# Tuning a minibinder against a 2Fe-2S ferredoxin

Let us begin with the surface our binder covered. It belonged to a 2Fe-2S ferredoxin from Mucilaginibacter pineti, and it ran from the end of a strand through short helices and loops, mixing acidic side chains, hydrophobic ones and exposed backbone.

The target sequence: MINITIQNIEEETAVLDVQQFEGHSLMEALKSSGYDLLAACGGMALCASCRIEIEKGIGALAEPFGQELDTLDVLPDAAISSRLSCQLKVNQEMDGMHIRIPKS

The starting minibinder, 77 residues long: MEALMRRIERRNQEIAEAAEEKTWKELLRPMQKNERELKRFYRKVQSDPEKGEEIKKFMRKNRKFTLKILKEKDARN

A model of the two together, with the target as the first chain:
Amino acid sequence: MINITIQNIEEETAVLDVQQFEGHSLMEALKSSGYDLLAACGGMALCASCRIEIEKGIGALAEPFGQELDTLDVLPDAAISSRLSCQLKVNQEMDGMHIRIPKS
Amino acid sequence: MEALMRRIERRNQEIAEAAEEKTWKELLRPMQKNERELKRFYRKVQSDPEKGEEIKKFMRKNRKFTLKILKEKDARN
């Protein structure tokens, strides 16, 4: 089981088992589960709409690099805890992670 | 540029000294302020290849420093 605790934009918290999405993006897992990651992205051209905030478990993730880091650099509201969920592949190390879906 | 970098480093030192006492959210606030100031400055100088690259290198260094603090805070639950 890969259980991730998710706080949505209305501050509601749920635990989601994302093991079926292992090897796929965390964004895909969240969208499939009904989370609103597309509220800010009208064109799907920018990964900004897939931005999440890591609230627990950040040490289990490889640091952002390359294109993800370049994108985070230009997002004014991105924090050090911000990741682009489209760039995170679901894996066992994510078990117990807490994330928040930010308001845009 | 040097004044901005010194201000960021001073604020980072204050963040590190307060890390044990402050909550995750309390630490993120000054970190976010640093990020906004750096991004605002980068936007002004990014067309200058030398200054743009220099500020970007500083942003990377700043990220590694603050991320280390967040990882340590995360480990304490």

The binder faced this surface with its second and third helices. A script chose mutations, and each candidate was built on and compared with the best design so far, which I will call the template. All structures and changes in binding here were predicted, and none was measured.

## R63Y

We start in helix 3 with R63Y, which underperformed badly in silico. The binder's Arg63 had rested against target Leu69 and Ile80, whereas the tyrosine candidate could not be placed reliably. Perhaps a rigid ring could not follow the path of the long, flexible arginine.

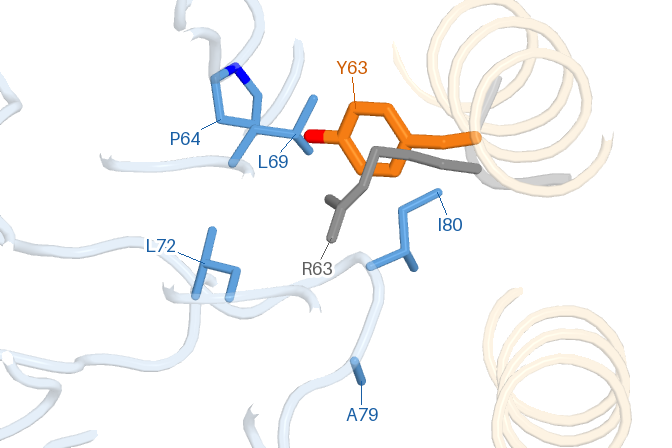
R63Y, with the old side chain in gray, the new one in orange, and target residues including Leu69 and Ile80 in blue. Here and below, any dashes link polar atoms that lie close in one sampled model; a bond that most other predictions lack is treated as absent in the text.

## R60L

One turn earlier, R60L came out far behind in the prediction. Binder Arg60 had lain along target Leu69 and formed salt bridges with target Asp70 and Asp73. With leucine, the binding geometry became uncertain. Giving up those charge pairs with nothing in their place probably contributed.

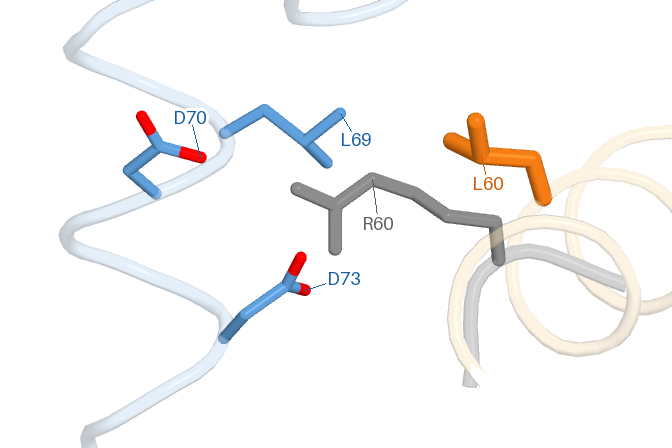
R60L beside target Leu69, Asp70 and Asp73.

## Q32V

Over in helix 2, Q32V was predicted to be very harmful. The binder's Gln32 had touched Ala79 in a target loop, and no dependable complex emerged with valine. Valine is shorter and less comfortable in a helix, and either property might have mattered.

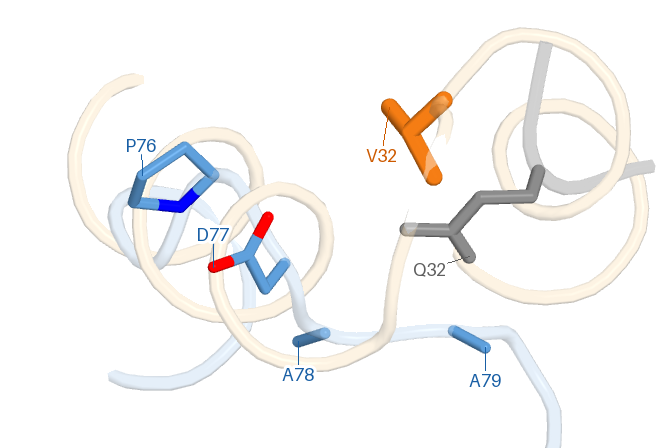
Q32V, laid onto the earlier design's pose, near target Pro76, Asp77, Ala78 and Ala79.

## K39H

The K39H candidate fell far behind the template in the prediction. Binder Lys39 had hydrogen-bonded to the backbone of target Leu72, Leu75 and Ala78, while leaning on target Asp73 and Leu75. A lysine's charged tip suits a cluster of backbone carbonyls. The shorter, mostly neutral histidine presumably could not fill that role, although its placement was too uncertain to inspect.

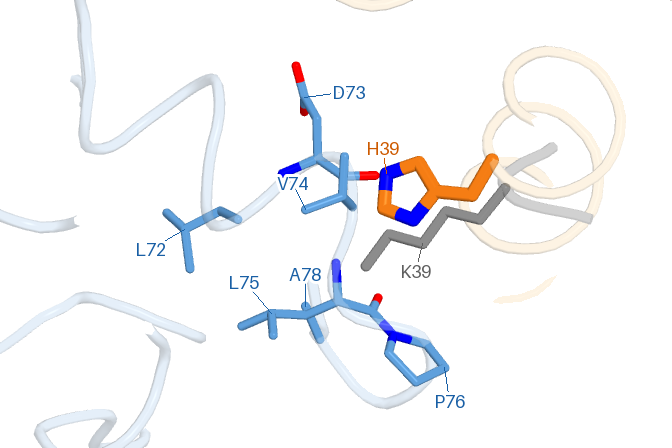
K39H with target residues including Leu72, Asp73, Leu75 and Ala78.

## T66M

Back in helix 3, T66M was predicted to be harmless, with no real gain. The binder's Thr66 had contacted target Ile80, and methionine did the same. The longer side chain found no new partner, and the starting design remained the template.

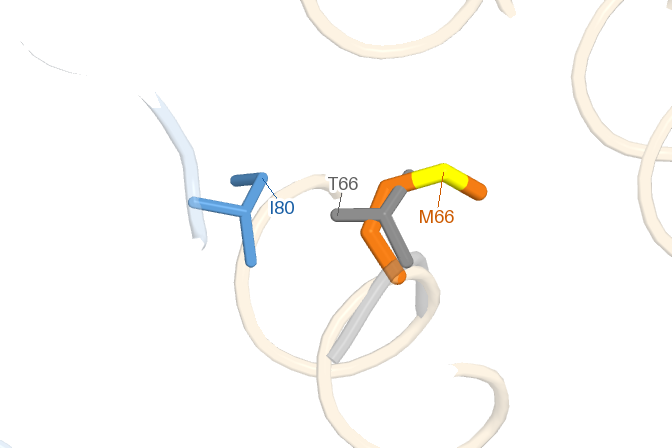
T66M next to target Ile80.

## L67F and K71A

Together, L67F and K71A underperformed in silico. Binder Leu67 had nestled among target Ile58, Glu63 and Ile80, while binder Lys71 had touched target Gly59 and formed a salt bridge with target Glu63. The candidate had no trustworthy bound arrangement. Extra bulk, the missing charge or both could have been responsible.

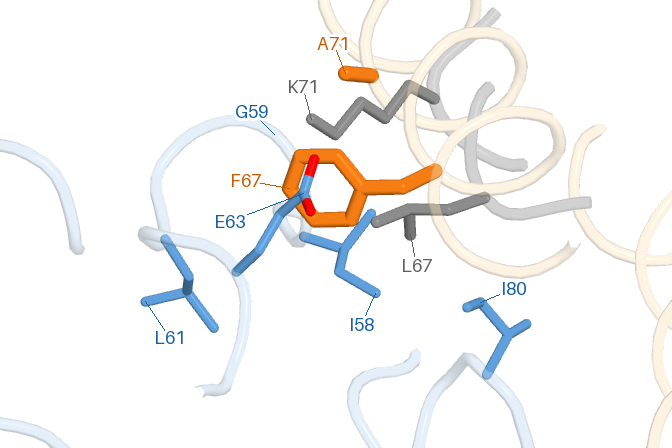
L67F and K71A facing target Ile58, Gly59, Glu63 and Ile80.

## K73A

Near the end of helix 3, K73A came out ahead in the prediction. Neither the binder's Lys73 nor the alanine kept a stable contact with the target, so contacts did not explain the gain. Alanine favors helices and may have steadied this one. The mutation was carried forward in the new template.

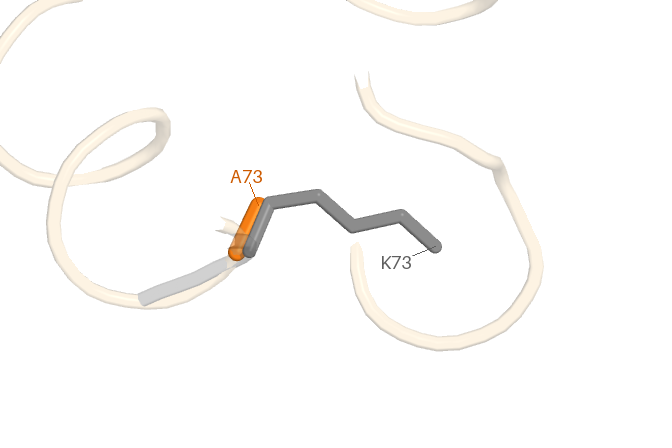
K73A on the binder, with no target residue close enough to be drawn.

## L70K and K71D

The pair L70K and K71D was predicted to be strongly harmful. The binder's Leu70 had sat against target Ile80, and its Lys71 had paired with target Glu63. No reliable complex was obtained afterward. Putting a charge against isoleucine and an acid near glutamate were both plausible costs, which this candidate could not separate.

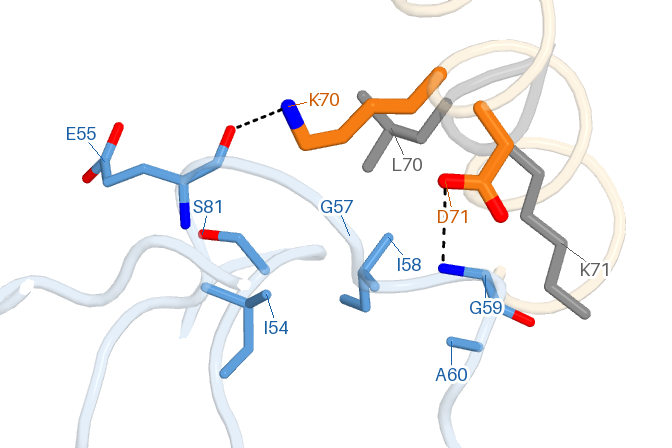
L70K and K71D with target residues including Glu55, Ile58, Gly59 and Ser81.

## R60Y

With R60Y, the design underperformed by a wide margin in silico. Binder Tyr60 made no lasting contact, where arginine had engaged target Leu69, Asp70 and Asp73. Farther along, binder Lys64 gained packing against target Glu63, but binder Asp74 lost its packing and backbone hydrogen bond with target Ile58. The disturbance seemed to spread along the helix.

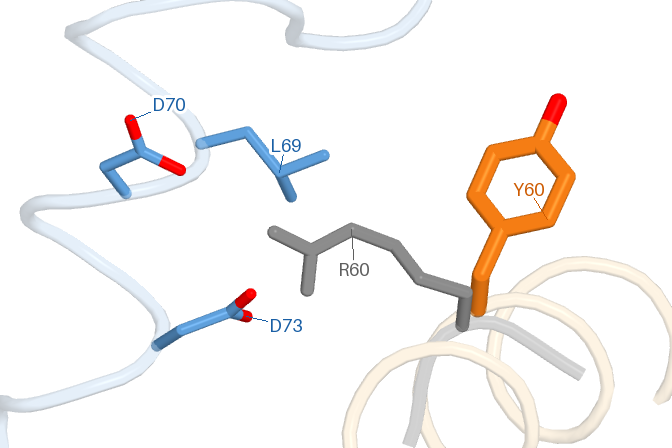
R60Y opposite target Leu69, Asp70 and Asp73.

## R36K

In helix 2, R36K came out level in the prediction and was not kept. Arginine and lysine alike only grazed target Pro76. A hydrogen bond that the template made from binder Gln32 to the backbone of target Asp77 disappeared at no evident cost.

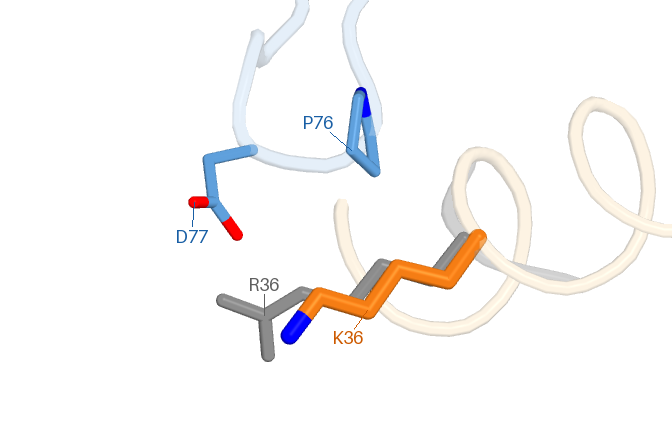
R36K near target Pro76 and Asp77.

## R60H and L67F

Combining R60H with L67F left the candidate behind in the prediction. Binder His60 still touched target Leu69 and hydrogen-bonded to target Asp73, but arginine's salt bridges were gone. Binder Phe67 retained target Ile58 and Glu63 while losing Ile80.

Elsewhere, the binder's Gln32 lost its hydrogen bond to target Asp77, its Glu35 left target Ile80, and its Lys71 lost the salt bridge to target Glu63. These scattered losses probably added up, but neither mutation could be blamed alone.

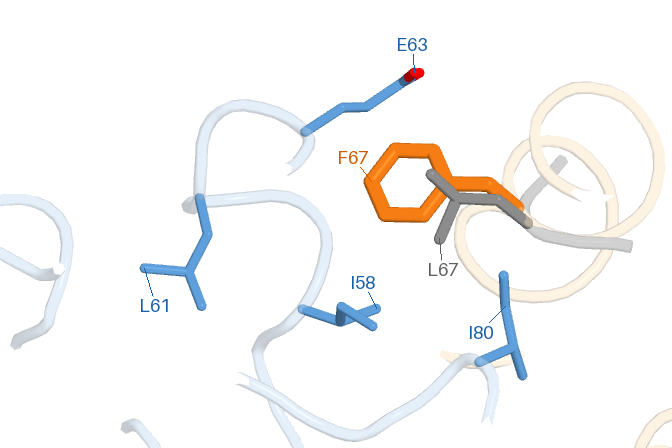
L67F among target Ile58, Leu61, Glu63 and Ile80.

## R63Y revisited

R63Y returned, now on the template carrying K73A, and again underperformed severely in silico. The packing of binder Arg63 against target Leu69 and Ile80 gave way to an uncertain complex. Seeing this in both backgrounds strengthened the inference that tyrosine fitted poorly here.

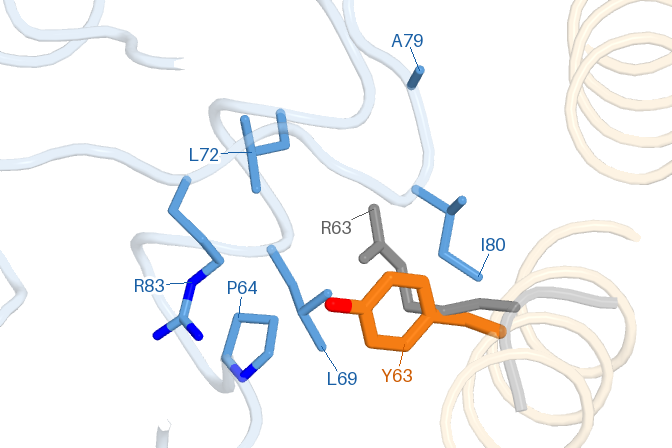
R63Y with target residues including Leu69, Leu72, Ile80 and Arg83.

## W24Y

Early in helix 2, W24Y greatly outperformed the template in silico. Binder Trp24 had lain against target Glu55 and Ile58. Tyrosine kept the Glu55 contact, traded Ile58 for target Ile54, and hydrogen-bonded to the backbone of that residue.

Notice the chemistry: a smaller aromatic ring, tipped with a hydroxyl, can pack against a strand while satisfying an exposed backbone group. That combination likely explained the gain. W24Y joined K73A in the template.

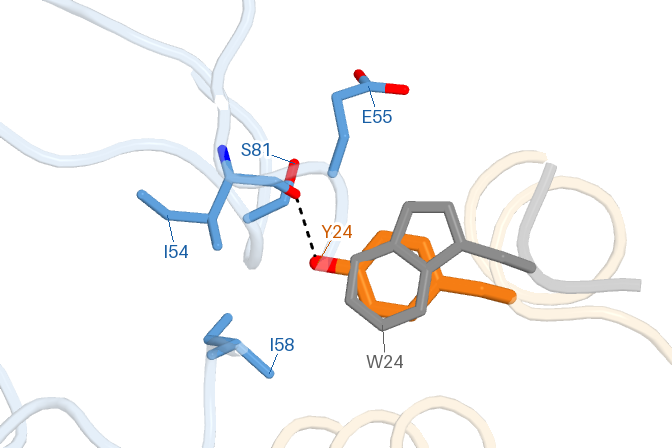
W24Y beside target Ile54, Glu55, Ile58 and Ser81.

## Y42F

Removing a hydroxyl through Y42F was predicted to be neither helpful nor harmful. Either ring merely brushed target Val74, suggesting that this hydroxyl contributed little. Binder Lys64 lost its salt bridge to target Glu63, and the template stayed as it was.

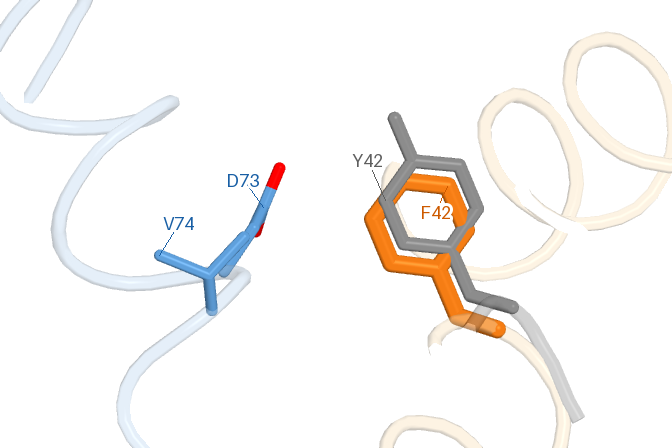
Y42F near target Asp73 and Val74.

## R7K and E35Q

The candidate with R7K and E35Q outperformed the template in silico. Binder position 7, in helix 1, had no persistent target contact before or after. Binder Gln35 touched target Ile80 just as glutamate had, and the salt bridge from binder Lys64 to target Glu63 was lost.

The contacts offered no clear explanation. Removing a negative charge near an acidic surface may have helped, but neither mutation was tested alone. Both entered the template.

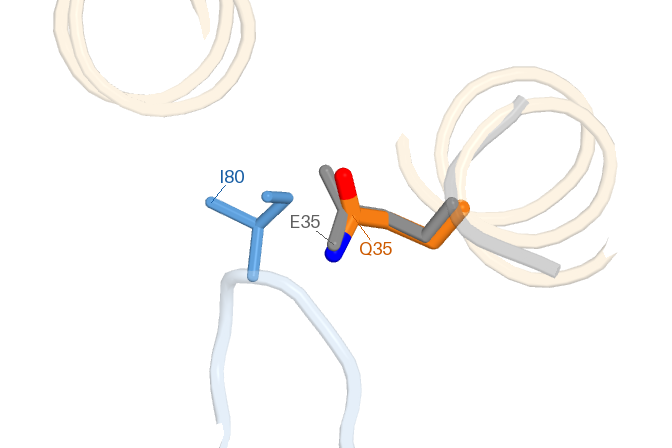
E35Q alongside target Ile80.

## R60W

On this updated template, R60W was predicted to be harmless, coming out about level. Binder Trp60 only skimmed target Leu69 and lacked arginine's salt bridges to target Asp70 and Asp73. However, binder Lys56 gained a salt bridge to target Asp73, and binder Lys64 regained its pairing with target Glu63.

Those neighbors may have compensated, or the newer template may have been more tolerant. Arginine was retained, though it was evidently replaceable in this setting.

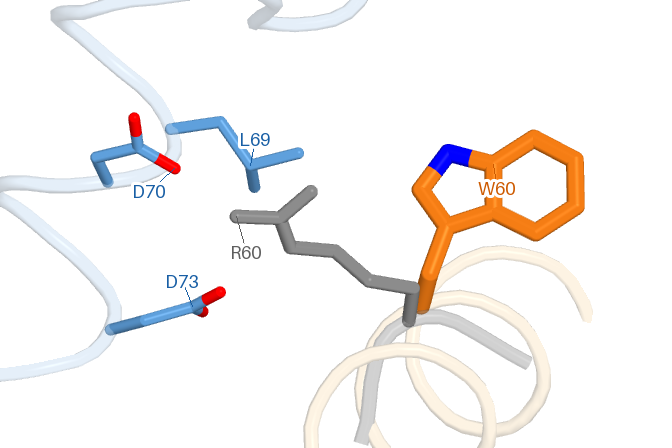
R60W facing target Leu69, Asp70 and Asp73.

## L67I and D74E

L67I with D74E came out far behind in the prediction. Binder Ile67 kept target Glu63 and Ile80 but lost Ile58. Binder Glu74 preserved aspartate's backbone hydrogen bonds to target Gly57 and Ile58 and extended them to Gly59, while losing contact with target Lys56.

Meanwhile, binder Thr66 gained contact with target Ile80, and binder Tyr24 stopped packing against target Ile54 and Ser81. Either mutation might have shifted the binder's seating, and the added hydrogen bonding did not make up the difference.

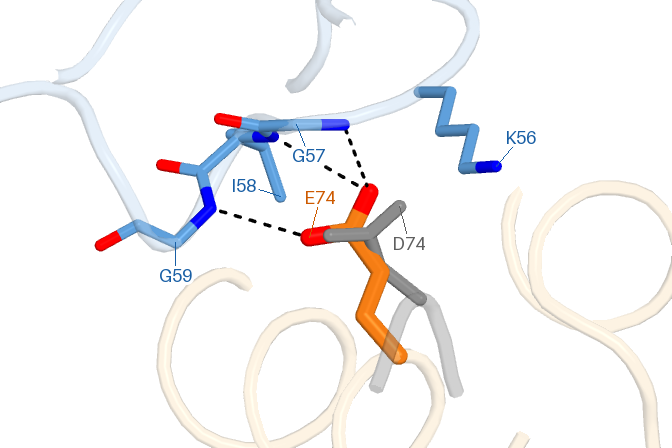
D74E beside target Lys56, Gly57, Ile58 and Gly59.

## L67D

On its own, L67D was predicted to be very harmful and was not kept. Where the binder's Leu67 had fitted against target Ile58, Glu63 and Ile80, aspartate placed a negative charge close to that same glutamate. Repulsion and lost hydrophobic packing were the likely causes.

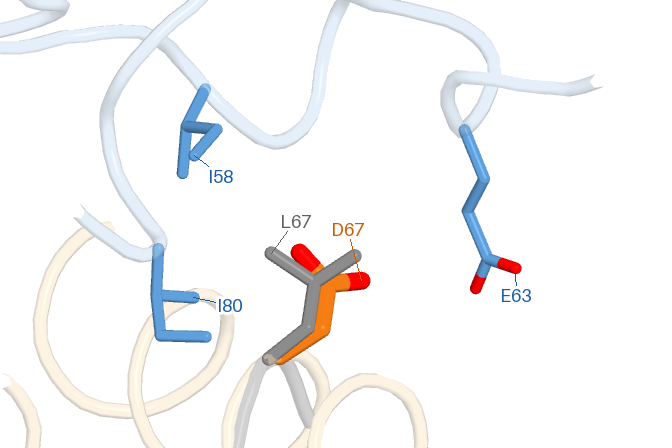
L67D near target Ile58, Glu63 and Ile80.

## The design with R7K, W24Y, E35Q and K73A

The best design overall carried these four mutations. It came out far ahead of the start in the prediction, with a confidently modelled interface.

Its sequence: MEALMRKIERRNQEIAEAAEEKTYKELLRPMQKNQRELKRFYRKVQSDPEKGEEIKKFMRKNRKFTLKILKEADARN

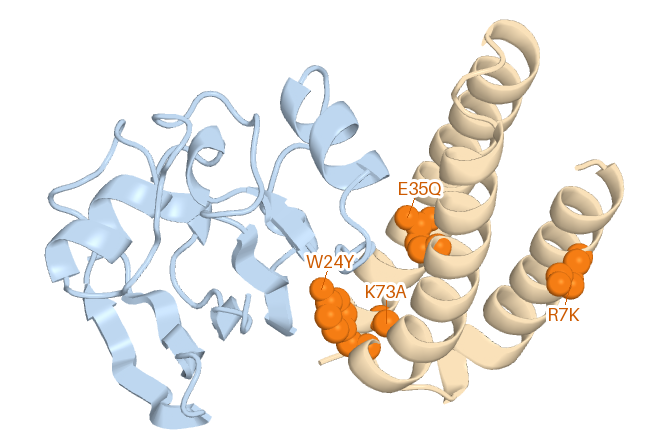
The whole final complex, with the target in pale blue, the binder in pale orange, and the R7K, W24Y, E35Q and K73A side chains as orange spheres.

So what did this target want from a binder? Along helix 2, the predictions favored side chains that reached its backbone: tyrosine at binder position 24 for target Ile54, and lysine at 39 for target Leu72, Leu75 and Ala78. Glutamine was preferred to valine at binder position 32, and glutamine at 35 belonged to a favorable pair. In the final model, binder Lys25 also paired with target Glu55, and binder Leu28 rested on target Ser81, though neither position was varied.

Along helix 3, the favored design kept leucines at binder positions 67 and 70 against target Ile80, with the former also reaching target Ile58. Positive side chains met the acids: binder Lys56, Arg60 and Arg63 around target Asp70 and Asp73, and binder Lys71 at target Glu63. Binder Asp74 held the target backbone at Gly57 and Ile58, and alanine was preferred at binder position 73, outside the interface. Binder positions 70, 71 and 74 were changed only in paired mutations, so their individual needs remained less certain.

As for what to avoid in the binder, the predictions argued against an acid at 67, tyrosine at 63, histidine at 39, and leucine or tyrosine at 60, although tryptophan was tolerated there on a later template. Overall, they favored close hydrophobic packing on the target's isoleucines, positive charge near its acids, and polar tips that reached its exposed backbone.